Fitting a minibinder to a Lactococcus helix-turn-helix protein

How does a small protein hold on to a surface where charged side chains sit among oily ones? Covering a hydrophobic group is usually favorable, but covering a polar one takes away its water, and that cost must be repaid with a hydrogen bond or an opposite charge. This is the problem posed by our target, a helix-turn-helix transcriptional regulator from Lactococcus, possibly just one domain of the full protein.

The target sequence is: MHKNRLKEIRLEKGLTQKQLAQSLEVSPQMVLSWEKGLRNPKESTLEKIANALDVPVDYLTGKIYQIDLTVYEPSEDDIRAVKELIDNYFKKRKK

The starting binder, 75 residues long, is: SPRLSEEEIQELRDILTDLNNIQQRIIRALLASDDDGDEEEAVPVLRIIRTAMLLIIQIIRRNGGEVPPELAGFQ

Modelled complex:
Amino acid sequence: MHKNRLKEIRLEKGLTQKQLAQSLEVSPQMVLSWEKGLRNPKESTLEKIANALDVPVDYLTGKIYQIDLTVYEPSEDDIRAVKELIDNYFKKRKK
Amino acid sequence: SPRLSEEEIQELRDILTDLNNIQQRIIRALLASDDDGDEEEAVPVLRIIRTAMLLIIQIIRRNGGEVPPELAGFQ
Repeated sequence: MHKNRLKEIRLEKGLTQKQLAQSLEVSPQMVLSWEKGLRNPKESTLEKIANALDVPVDYLTGKIYQIDLTVYEPSEDDIRAVKELIDNYFKKRKK
Repeated sequence: SPRLSEEEIQELRDILTDLNNIQQRIIRALLASDDDGDEEEAVPVLRIIRTAMLLIIQIIRRNGGEVPPELAGFQ
């Protein structure tokens, strides 16, 4: 796994270290050690991490950079926030 | 159900590009920072930005538009 790749993907998913650690049932210190390159997860652990982040393992290891969007289901609050953003953008442009 | 015009699709592409630039700037700043406390305040913002980008991509594609190639995988 490339340096900073885990942290980059975790941040793309909008997750804290605690949230990812909870999903993996490991300590937050373990996630930190992986992100800083102090420990290198084995391939079986990489598969668990990729599953927790809902990405292909090749995306986690840096072989591909494309996100699979087919399983995305946003919350009601997130949808409302996005609708407000889009409405404000179009209102600003109609002047 | 009304379909979006080409002009509205292009406005969504412009929004998508702006959101991607904001996301990347925040992530780069967090990757460069040694202060983990900055993540606690930034993560909720990143989640909203990610949600907006994914919804906009879905809207563009549902209306027959193409997502800019440099954004097709959040590159």

All the structures here are computed, and each verdict on binding reflects how a structure prediction model rates the interface, with nothing measured. The starting binder has no reliable predicted position on the target. Each variant makes one swap in the parent sequence, meaning the best design up to that point, and is compared with it.

What does R50Y do, replacing an arginine in the binder's second helix with tyrosine? The variant is far superior by the score. Where there was no dependable arrangement, Tyr50 now lies against the target's Lys13 and hydrogen bonds to it. A tyrosine probably suits lysine because its ring can cover the carbon chain while its hydroxyl offers a polar partner, all without arginine's positive charge. This variant becomes the parent sequence.

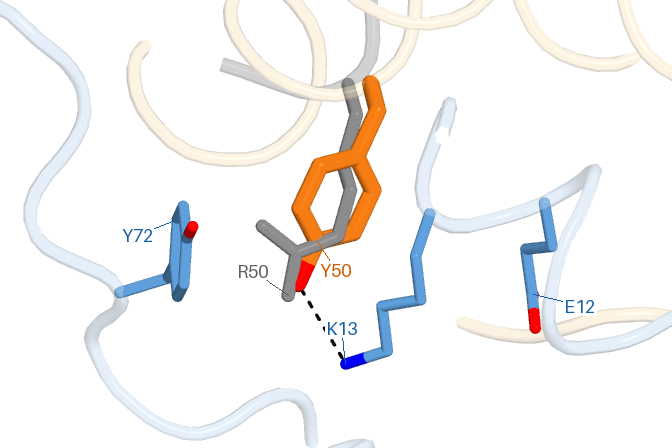
R50Y near the target's Glu12, Lys13 and Tyr72, with the old side chain in gray, the new one in orange and target residues in blue. Each close-up shows one of several predicted models, with close polar atoms joined by dashes; a bond that most other predictions lack is treated as absent in the text.

How does F74W fare, enlarging an aromatic ring in the binder's tail? By the score it is inferior, and it is dropped. Phe74 only grazes the target's Gln66 in this parent, whereas Trp74 rests on the target's Leu69 and forms a backbone-to-backbone hydrogen bond with its Ile67. That looks like a gain, so the contacts do not explain the result.

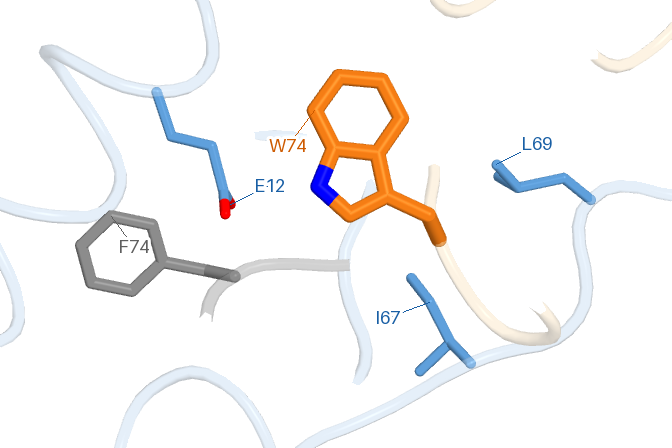
F74W with the target's Glu12, Ile67 and Leu69, the old binder laid onto the new pose.

What about S33T, in the loop after the binder's first helix? The score is essentially unchanged. Ser33 just brushes the target's Lys7, and Thr33 makes no lasting contact. An extra methyl group at the fringe of the interface seems to matter little, and serine stays.

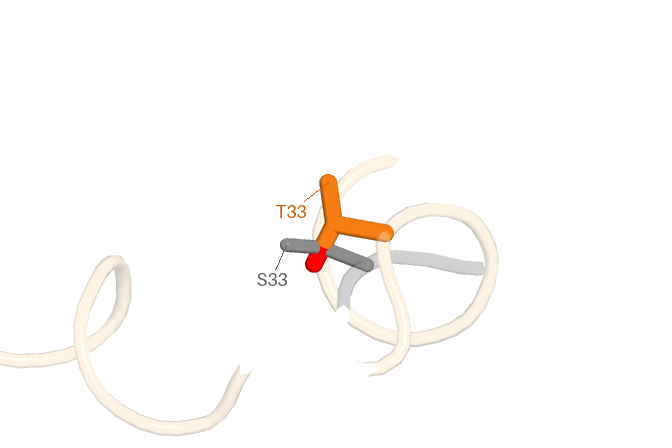
S33T, with no target residue close enough to be drawn.

What follows from L31K, which puts a positive charge late in the first helix? This variant rates as inferior. Leu31 lies against the target's Asn4, Lys7 and Glu8. Lys31 still touches Lys7 and makes a salt bridge with Glu8, and the backbone of the binder's Leu30 gains a hydrogen bond to Lys7, but the contact with Asn4 goes. An exposed salt bridge competes with water, and it may be worth less than the leucine's broader packing. Leucine is kept.

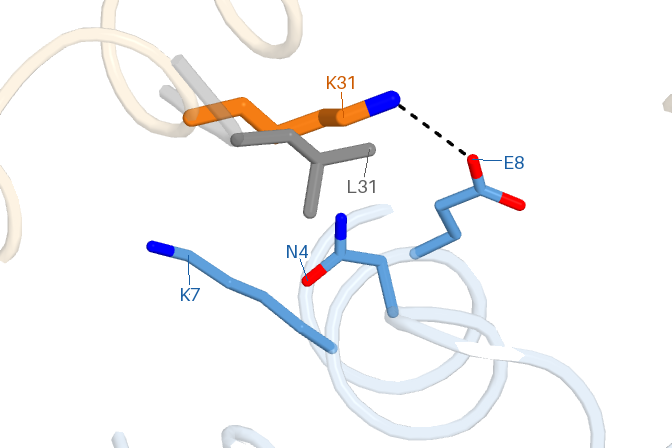
L31K beside the target's Asn4, Lys7 and Glu8.

And I27S, one helical turn earlier? It comes out far inferior by the score. The binder's Ile27 packs against the target's Leu11 and Glu12, and with serine in its place the model can no longer position the binder reliably. Serine is probably too small and polar to cover Leu11 as a branched hydrocarbon does. The swap is discarded.

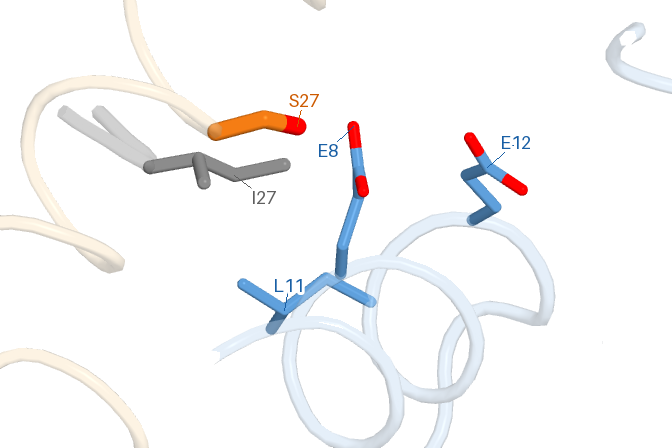
I27S with the target's Glu8, Leu11 and Glu12.

What is the effect of P69F, in the loop that follows the second helix? The score judges it superior. The binder's Pro69 scarcely reaches the target's Gln66, while Phe69 settles against its Asp68. Three other binder residues also find partners on the target: Leu55 with Lys83, Arg61 with Thr70, and Ala72 with Leu69. Removing proline's backbone constraint may let the tail and the nearby helix seat more closely. Phe69 joins Tyr50 in the parent sequence.

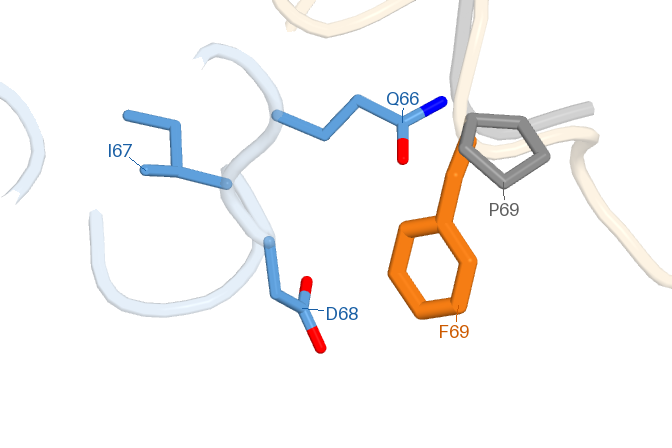
P69F next to the target's Gln66, Ile67 and Asp68.

How does the interface respond to E39R, a charge reversal at the start of the second helix? The result is far inferior by the score. The binder's Glu39 forms salt bridges with the target's Lys7 and Arg10 and leans on its Leu11. With Arg39, no trustworthy arrangement remains. The likely cause is a positive charge facing two others where an acid had complemented them, and glutamate is retained.

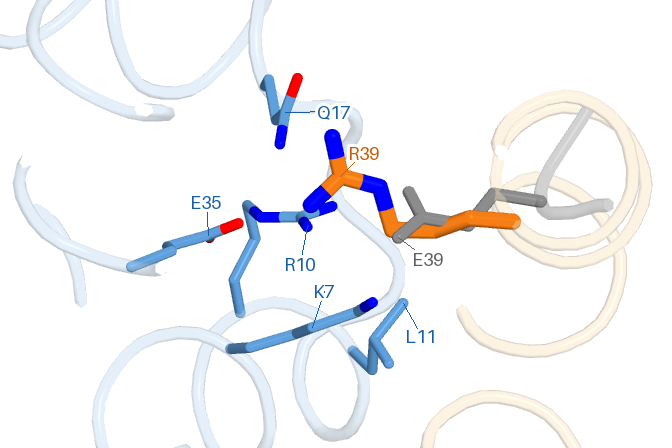
E39R laid onto the earlier design's pose, with the target's Lys7, Arg10, Leu11, Gln17 and Glu35.

With Phe69 in place, what does Y50R do? Returning to arginine leaves the variant far inferior. The binder's Tyr50 packs against the target's Glu12 and Lys13 and hydrogen bonds to the lysine. Arg50 still touches Lys13, but brings like charges close together. The binder shifts, and its Arg47 loses a hydrogen bond to the Lys13 backbone, which suggests that repulsion here unsettles neighboring contacts too. Tyrosine stays.

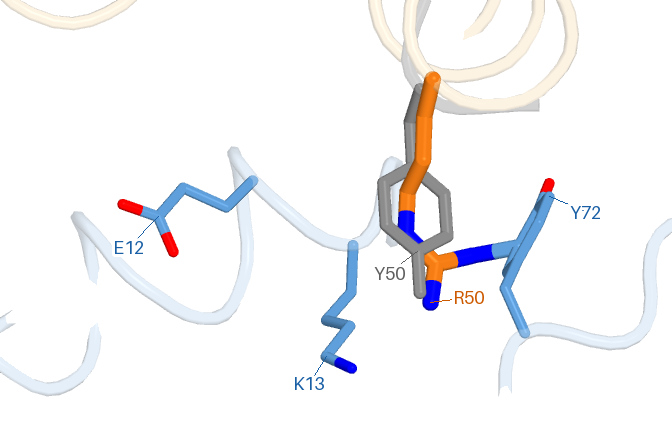
Y50R with the target's Glu12, Lys13 and Tyr72.

What comes of F69L, trading the loop's aromatic ring for a branched side chain? By the score, this variant is far superior. Phe69 rested on the target's Asp68, whereas the binder's new Leu69 makes a backbone hydrogen bond to the target's Gln66. The binder's Leu55 moves from the target's Lys83 to its Pro74, and the binder's Ala72 stops packing on the target's Leu69. Both replacements for proline free the backbone, and the smaller one may let the loop approach more snugly, though the contacts only partly account for so large a gain. Leucine at 69 is carried forward with Tyr50.

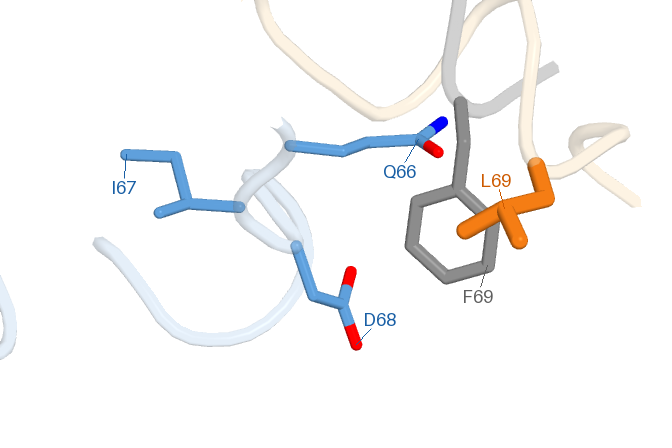
F69L next to the target's Gln66, Ile67 and Asp68.

What happens with Q24R, in the first helix? It finishes about level with the parent sequence. The binder's Gln24 makes only glancing contact with the target's Glu12, and Arg24 finds no steady partner. An opposite charge in the neighborhood evidently does not guarantee a salt bridge. Glutamine remains.

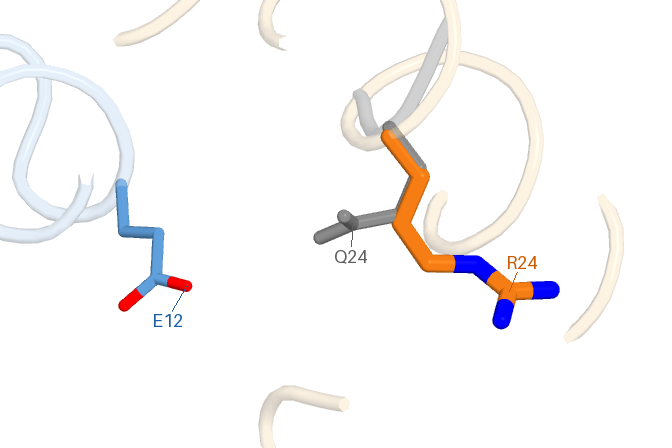
Q24R with the target's Glu12.

And Y50R in the parent sequence that now carries Leu69? The score finds it far inferior. Arg50 touches the target's Lys13 and Tyr72, but tyrosine's hydrogen bond gives way to a like-charge encounter with Lys13, and the binder shifts. Its Leu12, Ile15 and Ile48 pick up the target's Phe90, Tyr89 and Asp78, respectively. Meanwhile its Gln23 and Arg47 lose their hydrogen bonds to the backbone of the target's Glu12 and Lys13, and its Leu54 leaves the target's Pro74. The new contacts apparently cannot make up for the old, and Tyr50 is kept.

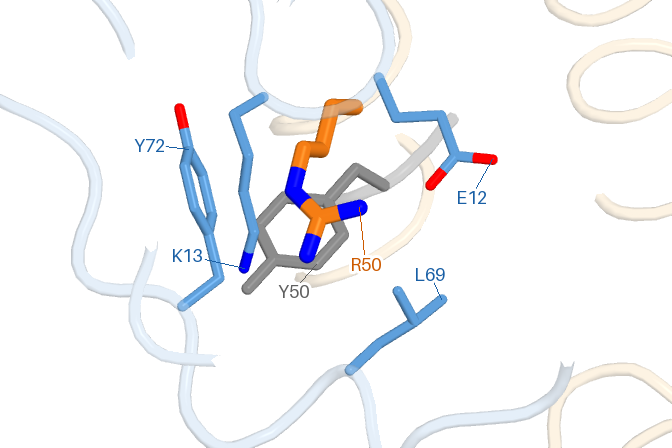
Y50R with the target's Glu12, Lys13, Leu69 and Tyr72.

How does I27K compare, with a long, charged side chain in the first helix? It is far inferior by the score. Isoleucine packed on the target's Leu11 and Glu12, while Lys27 keeps Leu11 and forms a salt bridge with Glu12. The binder's Leu31 leaves the target's Asn4 for Leu11, and its Arg61 pairs with the target's Asp68. Taken with the serine result, this suggests that position 27 needs compact hydrophobic bulk, which a flexible lysine supplies poorly. Isoleucine stays.

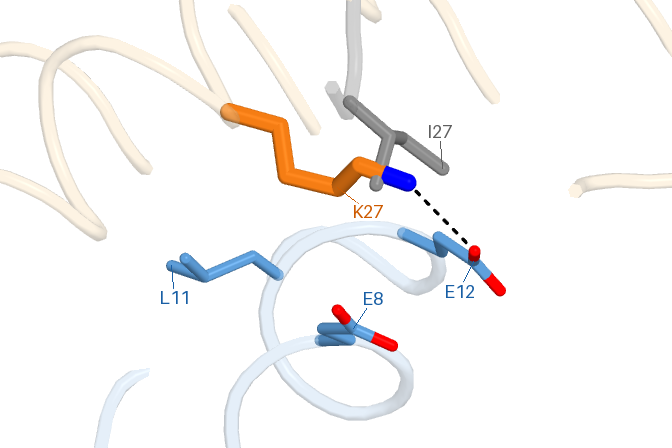
I27K with the target's Glu8, Leu11 and Glu12.

What does Q23A bring, one turn further back along that helix? The variant proves far inferior. The binder's Gln23 hydrogen bonds to the backbone of the target's Glu12, and with alanine the model loses its confidence in where the binder sits. A methyl group cannot make that bond, which may be what holds the first helix in register. The swap is not adopted.

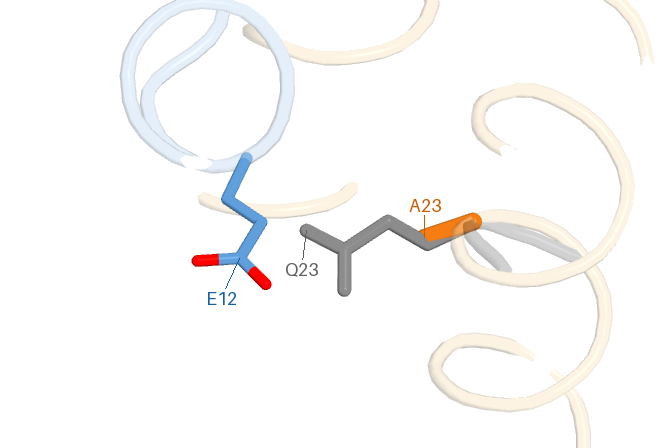
Q23A laid onto the earlier design's pose, with the target's Glu12.

What about E39D, which shortens the acid by one carbon? The score hardly moves. Asp39 gives up glutamate's salt bridges to the target's Lys7 and Arg10, along with the Leu11 contact, and has no steady partner. However, the binder's neighboring Asp38 now pairs with Arg10, and its Phe74 gains a backbone-to-backbone hydrogen bond with the target's Ile67. Read alongside E39R, this implies that negative charge in the area matters more than which residue presents it. The parent sequence keeps Glu39.

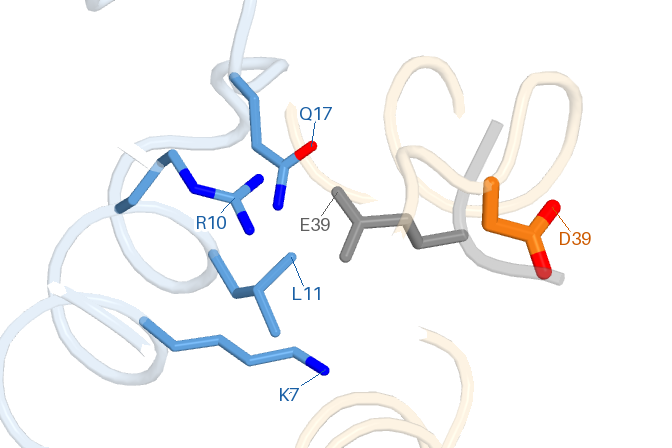
E39D with the target's Lys7, Arg10, Leu11 and Gln17.

Where does L46Q lead, placing an amide in the second helix? It leads to a far inferior score. The binder's Leu46 packs against the target's Leu11. Gln46 instead hydrogen bonds to the backbone of the target's Glu12 and touches its Gly14, while the binder's Arg61 gains a salt bridge with the target's Asp68. These polar gains seem not to repay the lost hydrophobic cover on Leu11, so leucine is retained.

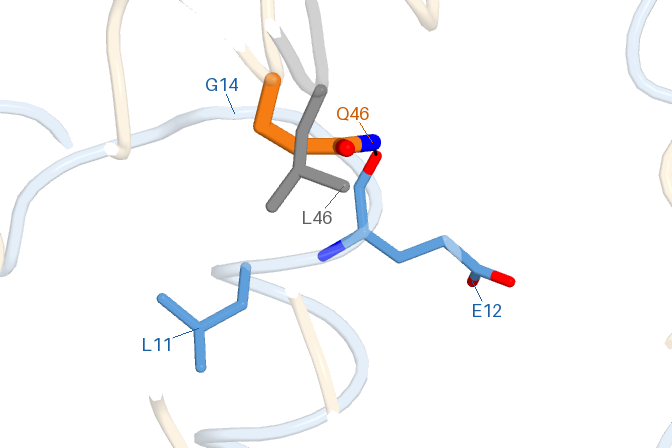
L46Q with the target's Leu11, Glu12 and Gly14.

What is the effect of F74A, which removes the ring from the binder's tail? By the score it is far inferior. In this parent, Phe74 nestles among the target's Glu12, Tyr59, Ile67 and Leu69, whereas Ala74 only skims Glu12, Tyr59, Tyr65 and Leu69. The binder's Leu54 and Leu55 lose the target's Pro74, and its Ile57 loses the target's Leu69. In exchange, its Tyr50 packs on the target's Glu12 and Tyr72, and its Arg61 pairs with the target's Asp68. The ring probably fills a hollow and steadies the second helix. Since tryptophan was also inferior in an earlier parent, fit seems to count for more than sheer size, and Phe74 stays.

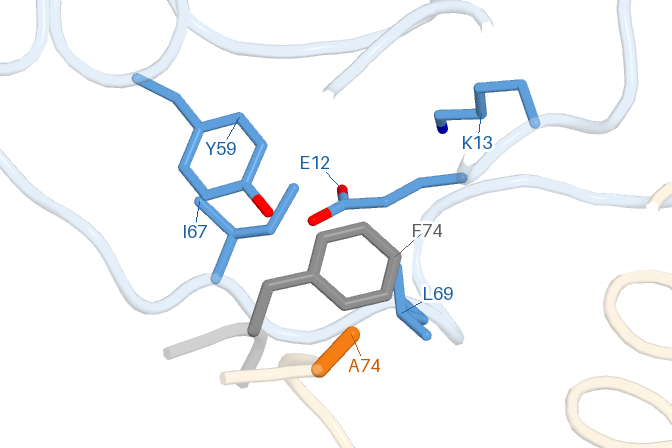
F74A with the target's Glu12, Lys13, Tyr59, Ile67 and Leu69.

The best design overall carries R50Y+P69L relative to the start. It is far superior to the starting binder by the score, and its interface is predicted with confidence.

Its sequence is: SPRLSEEEIQELRDILTDLNNIQQRIIRALLASDDDGDEEEAVPVLRIIYTAMLLIIQIIRRNGGEVPLELAGFQ

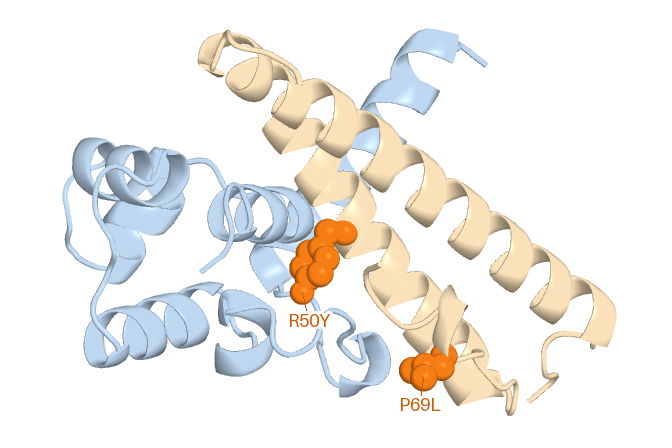
The whole final complex, with the target in pale blue, the binder in pale orange and the side chains that differ from the start as orange spheres.

So what does this target want from a binder? The predictions favor hydrophobic cover for the target's Leu11, supplied by the binder's Ile27 and Leu46 together with Leu30, with Leu31 alongside. Around that patch they favor specific polar partners: glutamine at binder position 23 for the backbone of the target's Glu12, tyrosine at 50 for its Lys13, and an acid at or beside 39 for its Lys7 and Arg10. In the binder's tail they prefer leucine at 69, ahead of phenylalanine and proline, and phenylalanine at 74 for the surface formed by the target's Tyr59, Ile67 and Leu69.

The modelled interface also uses the binder's Arg47 against the target's Lys13 backbone and Asp78, and its Leu54, Leu55 and Ile57 along the target's stretch from Leu69 to Ile79, although no swap tests these directly. Binder positions 24 and 33 tolerate the swaps tried. The predictions argue against arginine at 39 or 50, against alanine at 23 or 74, and against trading hydrophobic packing at 27, 31 or 46 for a polar side chain, even one that makes a new hydrogen bond or salt bridge.